# A minibinder at the phenylalanine loop of a DUF1508 protein

A phenylalanine on a loop is the most distinctive residue of this site on the target, a DUF1508 domain-containing protein from Porticoccus. A 78-residue minibinder meets it with its second and third helices. All structures and binding outcomes here come from prediction, not measurement.

Target sequence: MSSSYELHKDNEGAFNFSLKTEDGETILVSKPYFSKGSAINDISELQHICNYENNYQRNVSDGNEHYFELQTPRRKIIGTSPMFSSAESMENAIGLAKSVGTTKVINTH

Starting binder: SLFERIFAAITKVAPNPSDESLRRVLSLASDALGIVAWELYRRVRREFRRRRAEGGLEPVPMTEAQIREAVERVKALA

Structure prediction before any mutation:
Amino acid sequence: MSSSYELHKDNEGAFNFSLKTEDGETILVSKPYFSKGSAINDISELQHICNYENNYQRNVSDGNEHYFELQTPRRKIIGTSPMFSSAESMENAIGLAKSVGTTKVINTH
Amino acid sequence: SLFERIFAAITKVAPNPSDESLRRVLSLASDALGIVAWELYRRVRREFRRRRAEGGLEPVPMTEAQIREAVERVKALA
């Protein structure tokens, strides 16, 4: 198994993707899309921008949970992480996103 | 609110639009609306569905001209 983008159509008809590690852990999830093509275009952009530290916005929720948002240079949010209990866990996930976000494997379901 | 303004704008063009027509309008306006576009679509769709259920009406697909007009009105609000 390799790292992959998993593209799904949900029960309301929205298309969503997630970036997963080879062991199936979710690194980030997308916003909903009206079309598969729009989702695939953003996967392509994510693959090109995931290496750049400046594209990662780090956040802390009201419940003291940490998460990141991956943004394009024009500040469009293109991926959002799960919640982490520590900043260290979030930073490790950012490192994984940089490492495996360039994967060309896209699985459509 | 933006939801209320968008709902009013679409209603002026088509008072009982089909879900597919609404989806197309919000999809075509999605670049202007940004990340909230899908949630706005869901809210507008829910309100039109509720009104149809109360009135016992079948939805009507929008014409191409109606879709273009609705898209322009929605973009102007974004």
């Amino acid at each position: 198994m390799s790292s992959s983008y998993e593209l799904h159509k949900d029960n309301e008809g929205a298309f969503n993707f997630s970036l997963k590690t080879e062991d199936g852990e979710t690194i980030l999830v997308s916003k909903p899309y009206f079309s598969k093509g729009s989702a695939i275009n953003d996967i392509s952009e994510l693959q090109h921008i995931c290496n750049y530290e400046n594209n990662y916005q780090r956040n802390v929720s009201d419940g003291n949970e940490h998460y990141f948002e991956l943004q394009t240079p024009r500040r469009k949010i293109i991926g959002t992480s799960p919640m982490f209990s520590s900043a260290e866990s979030m930073e490790n996930a950012i490192g994984l996103a940089k490492s495996v976000g360039t994967t060309k494997v896209i699985n459509t379901h | 609110s933006l939801f209320e303004r968008i709902f009013a704008a679409i209603t002026k063009v088509a008072p009982n639009p089909s879900d597919e027509s609404l989806r197309r309008v919000l999809s075509l306006a999605s670049d202007a609306l940004g990340i909230v576009a899908w949630e706005l679509y869901r809210r507008v769709r829910r309100e039109f569905r509720r009104r149809r259920a109360e009135g016992g009406l079948e939805p009507v697909p929008m014409t191409e001209a109606q879709i273009r007009e609705a898209v322009e009105r929605v973009k102007a609000l974004a």

At the start, target Phe34 lies among binder Arg23, Leu26, Ser27 and Ser30 of helix 2 and Trp38 and Tyr41 of helix 3. Binder Ile35, in the connecting loop, rests against target Lys31 and Ile77, while binder Arg42 forms a salt bridge with target Glu12.

A script chooses the substitutions, all of them in the binder. Each mutant is built on the running best and compared with it.

## The walls around target Phe34

The first mutant is p.Leu26Trp, at a helix 2 leucine that lies against target Phe34. What it produces, in the prediction, is weaker binding. The mutant cannot be placed reliably on the target, perhaps because an indole is too bulky for this spot. The leucine stays.

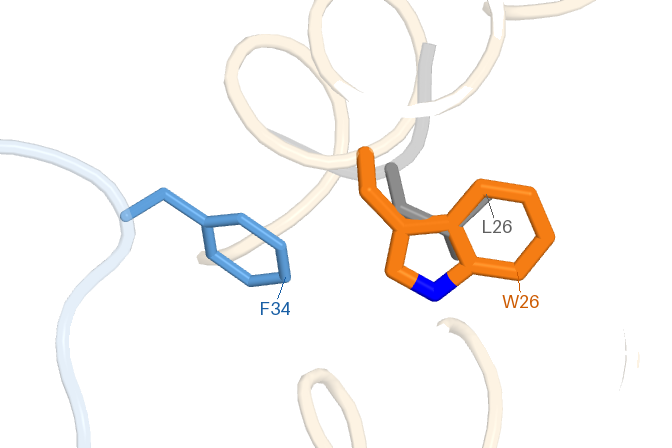
The p.Leu26Trp substitution beside target Phe34, with the old side chain in gray, the new one in orange and the target in blue. Throughout, dashed lines are the polar contacts of just the one model drawn; a bond that most other predictions lack is treated as absent in the text.

On helix 3, p.Ala37Val enlarges an alanine that only grazes target Phe34. Against the target, this variant is predicted to perform far worse than the running best, and it is dropped. No dependable complex emerges. Valine's branched side chain may crowd the space for the target's ring, and it also suits a helix less well than alanine.

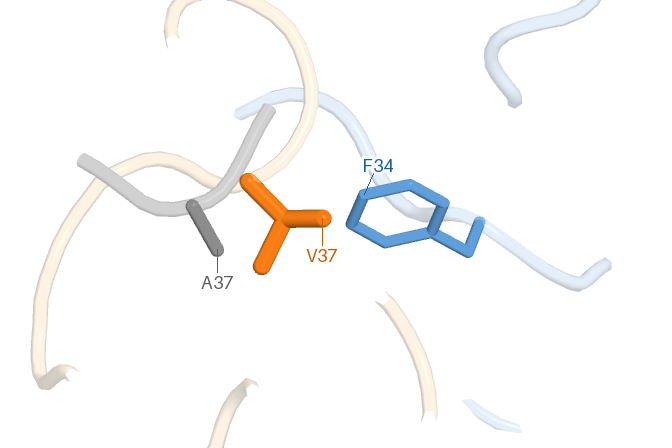
The p.Ala37Val variant laid onto the earlier design's pose, next to target Phe34.

In p.Ser27Leu + p.Ala37Ser, the original helix 2 serine contacts target Phe34 and the alanine just reaches it. Should the binder carry both substitutions, its affinity is expected to fall. The docked arrangement is uncertain, so contacts cannot say whether the bulkier leucine or the more polar serine is responsible. Neither is kept.

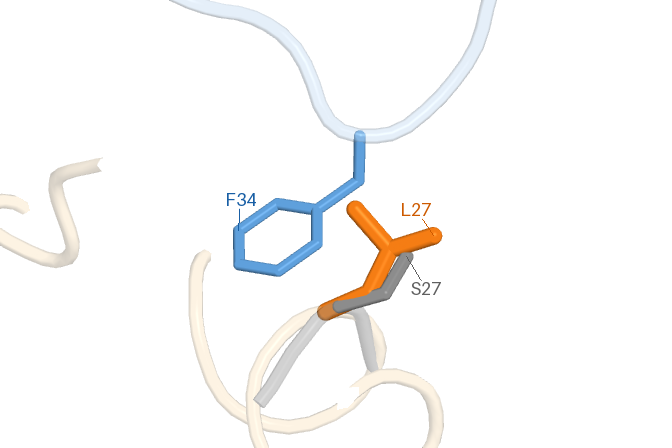
The p.Ser27Leu substitution near target Phe34, overlaid on the earlier design's pose.

Next comes p.Arg23Pro + p.Leu26Met + p.Arg45Ala. Binder Arg23 hydrogen-bonds to the backbone of target Gly13 and Phe34 and, like Leu26, leans on that phenylalanine, while Arg45 of helix 3 brushes target Glu12. The modelled interaction suffers greatly, and the starting design remains the running best. No binding mode is well supported. Proline could distort helix 2, though its effect is not separated from the others.

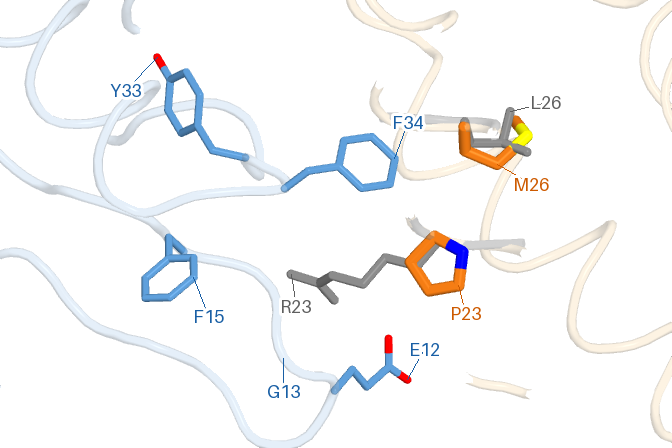
The p.Arg23Pro + p.Leu26Met substitutions on the earlier design's pose, with target Glu12, Gly13 and Phe34.

The pair p.Leu26Phe + p.Ser27Asp alters helix 2 neighbours that both touch target Phe34. Engineered into the running best, it tightens predicted binding and is carried forward. Both new side chains still meet that phenylalanine. Binder Phe26 may offer ring-to-ring packing without tryptophan's bulk, and Asp27 brings a hydrogen-bond acceptor to the site, but neither can be credited alone.

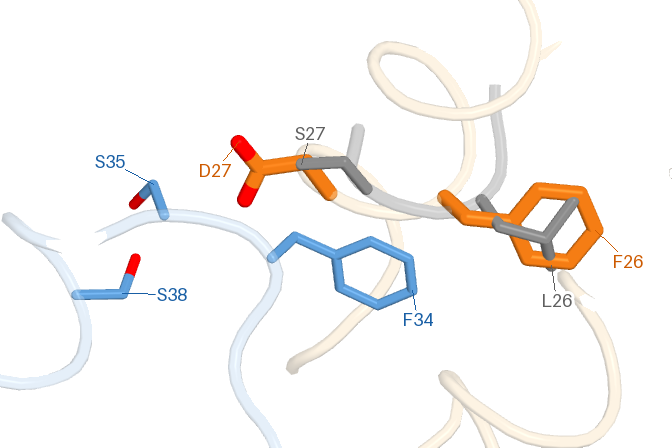
The p.Leu26Phe + p.Ser27Asp substitutions with target Phe34, Ser35 and Ser38.

## Between target Gly13 and the phenylalanine loop

In p.Ile35Asp + p.Trp38Leu, the loop isoleucine being replaced now makes only glancing contact with target Lys31. The tryptophan spreads across target Glu12, Gly13, Ala14, Pro32 and Phe34. What the pair produces is much weaker computed binding, and it is discarded. No convincing complex forms. Leucine probably cannot cover the surface that the broad indole does, although the new charge in the binder's loop may also matter.

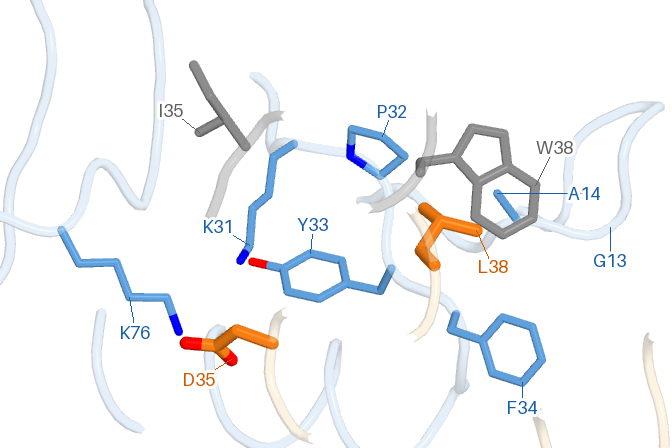
The p.Ile35Asp + p.Trp38Leu substitutions with target Gly13, Ala14, Lys31, Pro32 and Phe34.

With p.Arg23Lys + p.Asp31Ala, helix 2 exchanges the arginine that bonds to the backbone of target Gly13 and Phe34, and an aspartate that skims target Lys76. This variant is predicted to perform far worse than the running best and is set aside. Binder Lys23 keeps the packing and hydrogen bond with target Phe34 but loses the bond to Gly13, and binder Ala31 has no lasting contact. Either the missing bond or the removal of an acid near a target lysine could be the cost.

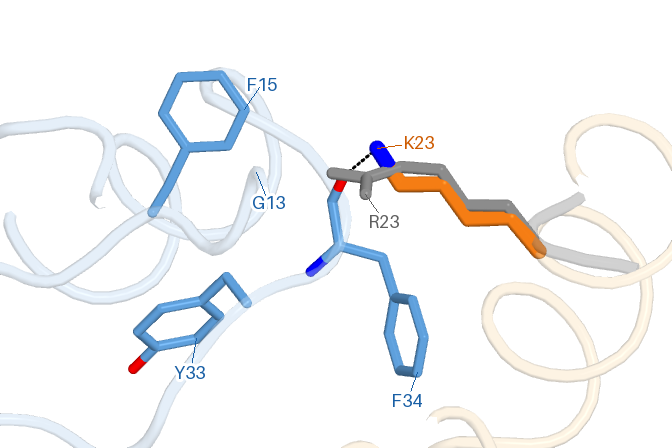
The p.Arg23Lys substitution with target Gly13, Phe15, Tyr33 and Phe34.

The single substitution p.Arg23Ile puts a hydrophobic side chain in place of the same backbone-bonding arginine. Should the binder carry it, its predicted affinity holds about steady. Binder Ile23 touches target Phe34 without any backbone bonds. Meanwhile, binder Asp27 gains hydrogen bonds to target Ser35 and Ser38, and binder Trp38 reaches target Tyr33, which may compensate. The bond to target Gly13 thus seems dispensable, and its loss alone is a doubtful explanation for the previous mutant. The running best keeps Arg23.

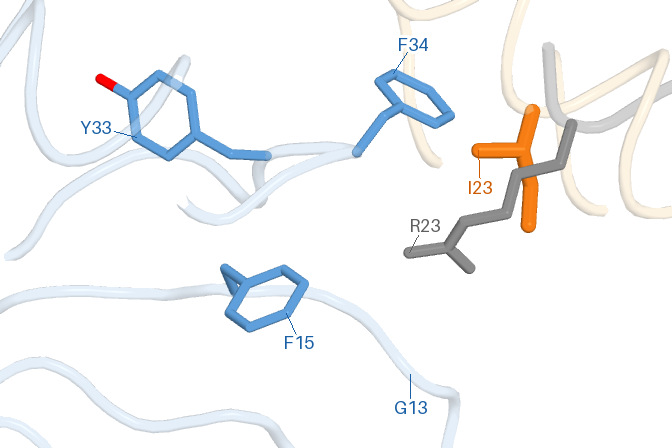
The p.Arg23Ile substitution with target Gly13, Phe15, Tyr33 and Phe34.

## The rim of the site

Both residues replaced in p.Asp27Glu + p.Tyr41Phe sit against target Phe34. The computed interaction is essentially unaffected, and the pair is not adopted. Binder Glu27 and Phe41 maintain that packing. A longer acid and a ring without its hydroxyl may each be tolerated, or their effects may cancel.

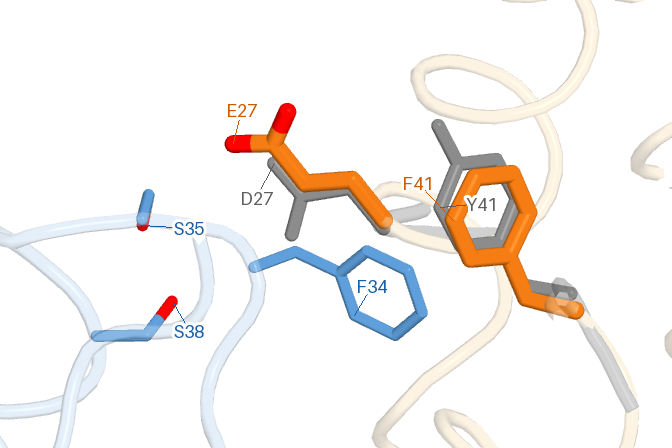
The p.Asp27Glu + p.Tyr41Phe substitutions with target Phe34, Ser35 and Ser38.

On helix 2, p.Ser30Asp replaces a serine that flanks target Phe34. Engineered into the running best, it tightens modelled binding and is retained. Binder Asp30 preserves the packing and adds a salt bridge to target Lys31. That charge pairing is the likely source of the gain, since a short acid can reach the lysine while still lining the space around the ring.

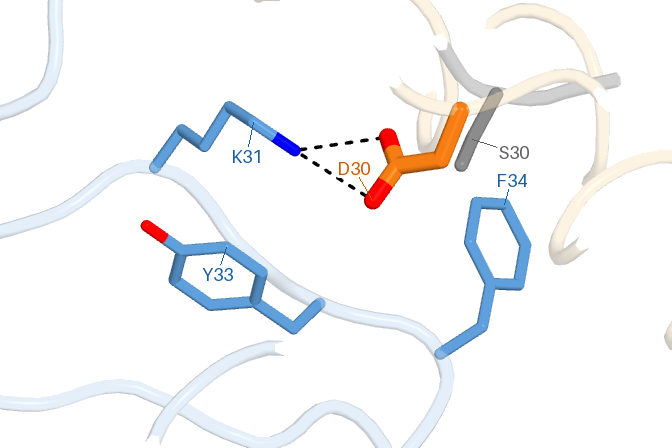
The p.Ser30Asp substitution with target Lys31, Tyr33 and Phe34.

Of the positions in p.Ala8Glu + p.Arg42Lys + p.Met62Leu, only Arg42 steadily engages the target, through its salt bridge to Glu12. Binder Ala8 is in helix 1 and Met62 in a loop. What the trio produces is tighter predicted binding, so it becomes the running best. Binder Lys42 keeps the salt bridge and also nestles against target Glu12, while binder Glu8 and Leu62 stay off the interface. The closer fit may help, but it is not isolated, and binder Glu39 now brings a like charge near target Glu12.

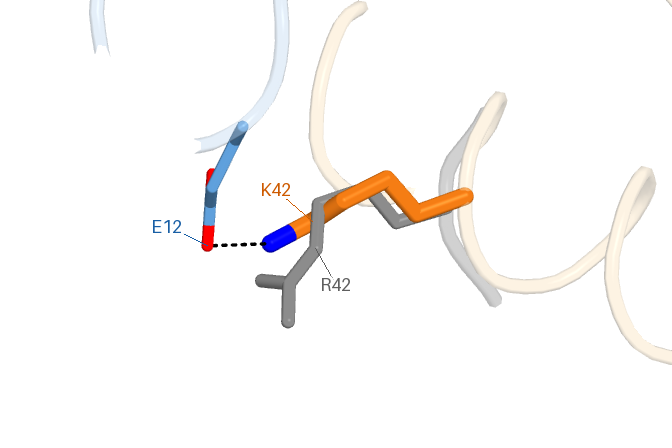
The p.Arg42Lys substitution beside target Glu12.

The mutant p.Arg23Ala + p.Asp30Thr + p.Ile35Asn replaces the arginine bonded to the target backbone, the aspartate paired with target Lys31, and the isoleucine that grazes that lysine. The predicted interaction suffers severely, and none of these is kept. The binder has no trustworthy placement. Removing the backbone bonds and the salt bridge together is a plausible cause, with each substitution's share unknown.

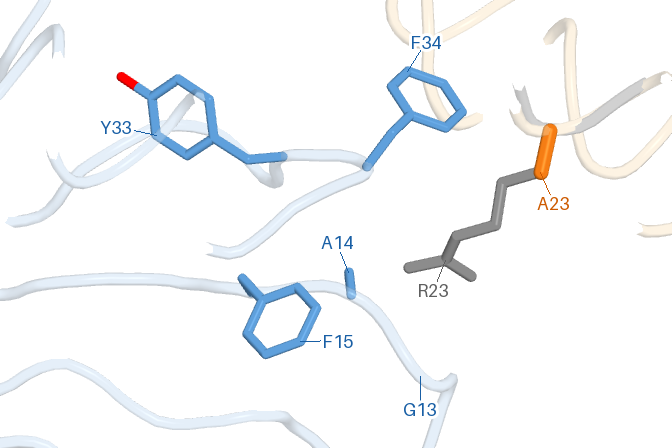
The p.Arg23Ala substitution on the earlier design's pose, with target Gly13, Ala14 and Phe34.

## Helix 1, the connecting loop and helix 3

In helix 1, p.Ile6Val trims a residue that has no persistent target contact. In the prediction, the variant performs on par with the running best. Binder Val6 is likewise out of contact, which probably explains the indifference. The isoleucine stays.

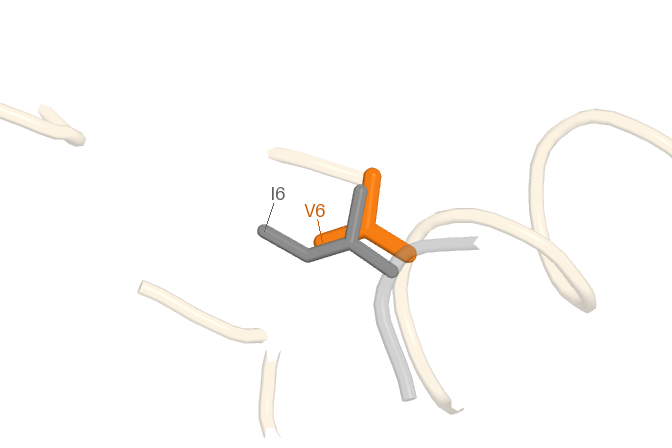
The p.Ile6Val substitution, with no target residue near enough to be drawn.

The pair p.Ile35Pro + p.Tyr41Phe changes the loop residue at the fringe of target Lys31 and the helix 3 ring that meets target Phe34. The modelled interaction benefits, and both join the running best. Binder Pro35 makes no steady contact and Phe41 packs where tyrosine did, so these contacts do not explain the gain. Proline may stiffen the loop. Phe41 also appears in an earlier, neutral pair, but neither substitution is tested alone.

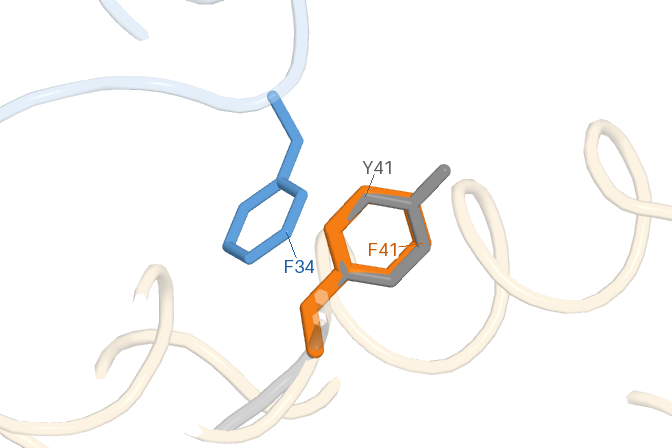
The p.Tyr41Phe substitution beside target Phe34.

## The acids of helix 2 and the rings of helix 3

In the running best, Asp27 now hydrogen-bonds to target Ser35 and Ser38, while Asp30 pairs with target Lys31. Engineered into this design, p.Asp27Ser + p.Asp30Ser loosens predicted binding sharply and is rejected. The serines still touch target Phe34, but those polar links vanish. So do a salt bridge from binder Asp31 to target Lys76 and a hydrogen bond from binder Trp38 to target Glu12, and binder Glu39 no longer lies near that glutamate. The aspartates may help seat the whole interface.

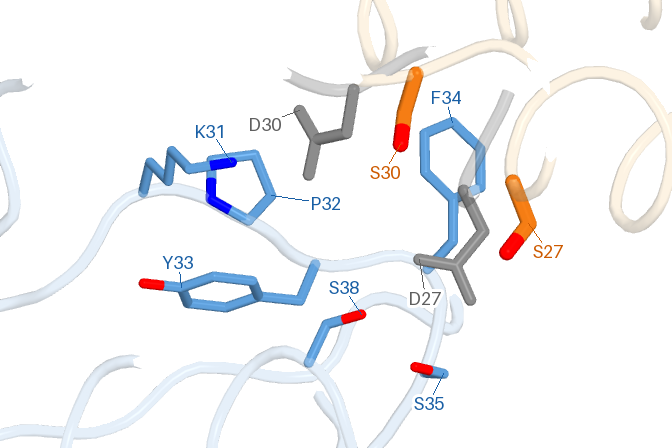
The p.Asp27Ser + p.Asp30Ser substitutions with target Lys31, Phe34, Ser35 and Ser38.

With p.Phe41Ala, a helix 3 side chain that presses on target Phe34 becomes a methyl group. What this produces is far weaker computed binding, so the ring stays. No reliable docking is found. Both tyrosine and phenylalanine support a complex here, which suggests that an aromatic ring supplies a wall that alanine leaves open.

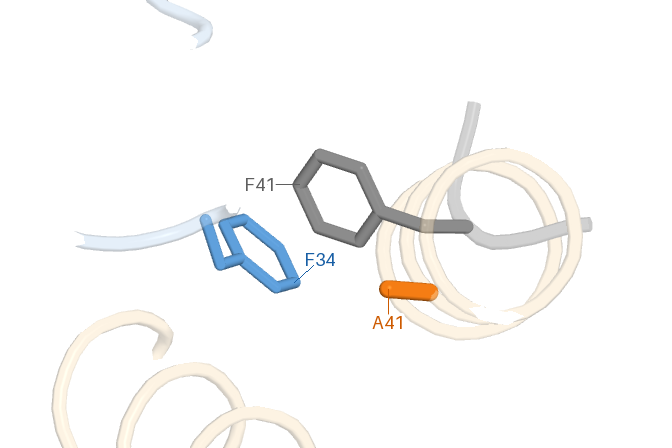
The p.Phe41Ala substitution beside target Phe34.

In p.Asp30Ser + p.Trp38Phe, the outgoing aspartate is the partner of target Lys31, and the tryptophan hydrogen-bonds to target Glu12 while covering its wide patch. The variant is predicted to perform far worse than the running best and is not kept. Binder Ser30 loses the salt bridge. Binder Phe38 still meets target Ala14, Pro32 and Phe34, but not Glu12 or Gly13. Binder Asp27 also loses its bonds to the target serines, and binder Glu39 is no longer near target Glu12. The missing charge and the smaller ring, which has no hydrogen-bond donor, may both contribute.

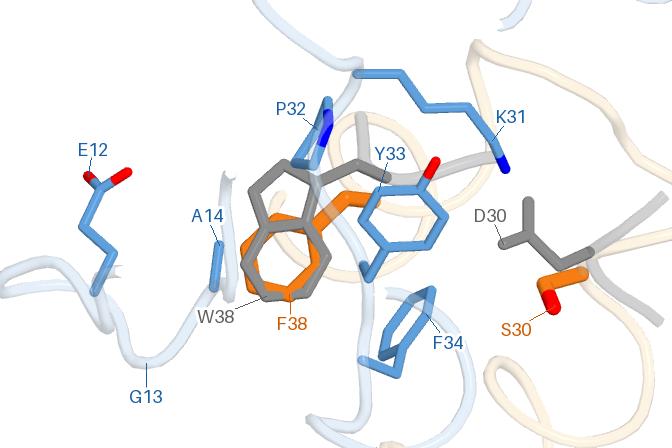
The p.Asp30Ser + p.Trp38Phe substitutions with target Glu12, Gly13, Lys31 and Phe34.

The pair p.Asp27Glu + p.Asp30Glu lengthens the acids that engage target Ser35, Ser38 and Lys31. Should the binder carry it, its affinity is expected to fall steeply, so the aspartates remain. Both glutamates touch target Phe34 and binder Glu30 keeps the salt bridge, but Glu27 lacks the serine hydrogen bonds. Binder Asp31 loses target Lys76, binder Trp38 loses its bond to target Glu12, and binder Glu39 parts from that glutamate. Since charge is unchanged, the extra length probably upsets how the binder sits.

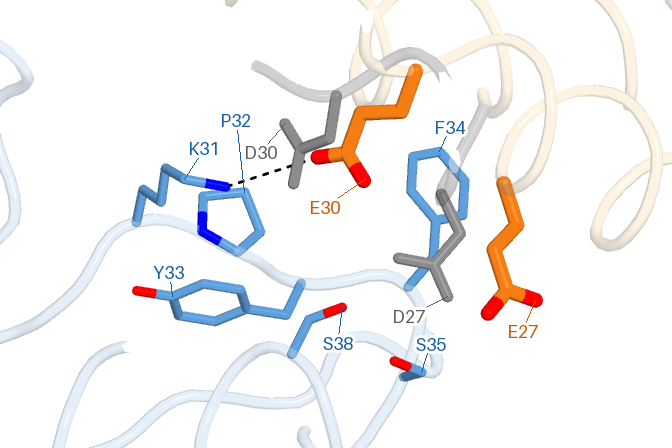
The p.Asp27Glu + p.Asp30Glu substitutions with target Lys31, Phe34, Ser35 and Ser38.

## The whole interface

The overall best design carries p.Ala8Glu + p.Leu26Phe + p.Ser27Asp + p.Ser30Asp + p.Ile35Pro + p.Tyr41Phe + p.Arg42Lys + p.Met62Leu, and it is predicted to bind far better than the start.

Final binder: SLFERIFEAITKVAPNPSDESLRRVFDLADDALGPVAWELFKRVRREFRRRRAEGGLEPVPLTEAQIREAVERVKALA

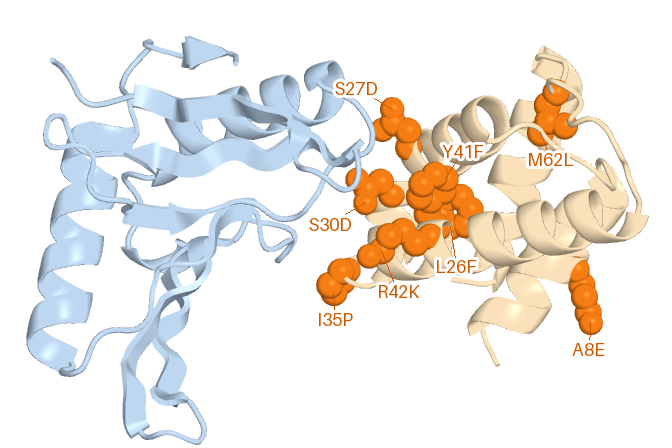
The final complex, with the target in pale blue, the binder in pale orange and side chains that differ from the start as orange spheres.

The predictions favor a binder that encloses target Phe34, with phenylalanines at positions 26 and 41, a small alanine at 37, and a tryptophan at 38 that extends to target Glu12 and Gly13. At binder position 23, arginine bonds to the target backbone, though isoleucine does about as well where tested.

Around this core they favor matched polar groups: binder Asp27 for target Ser35 and Ser38, Asp30 for target Lys31, Asp31 for target Lys76, and Lys42 for target Glu12. Only Asp30 has its benefit isolated. Binder Glu8, Pro35 and Leu62 arrive alongside other substitutions and make no steady target contact.

The predictions disfavor tryptophan at binder position 26, valine at 37 and alanine at 41. On the less direct evidence of combined substitutions, they also argue against putting proline at 23, shrinking Trp38, or replacing the aspartates at 27 and 30 together with either serines or longer acids.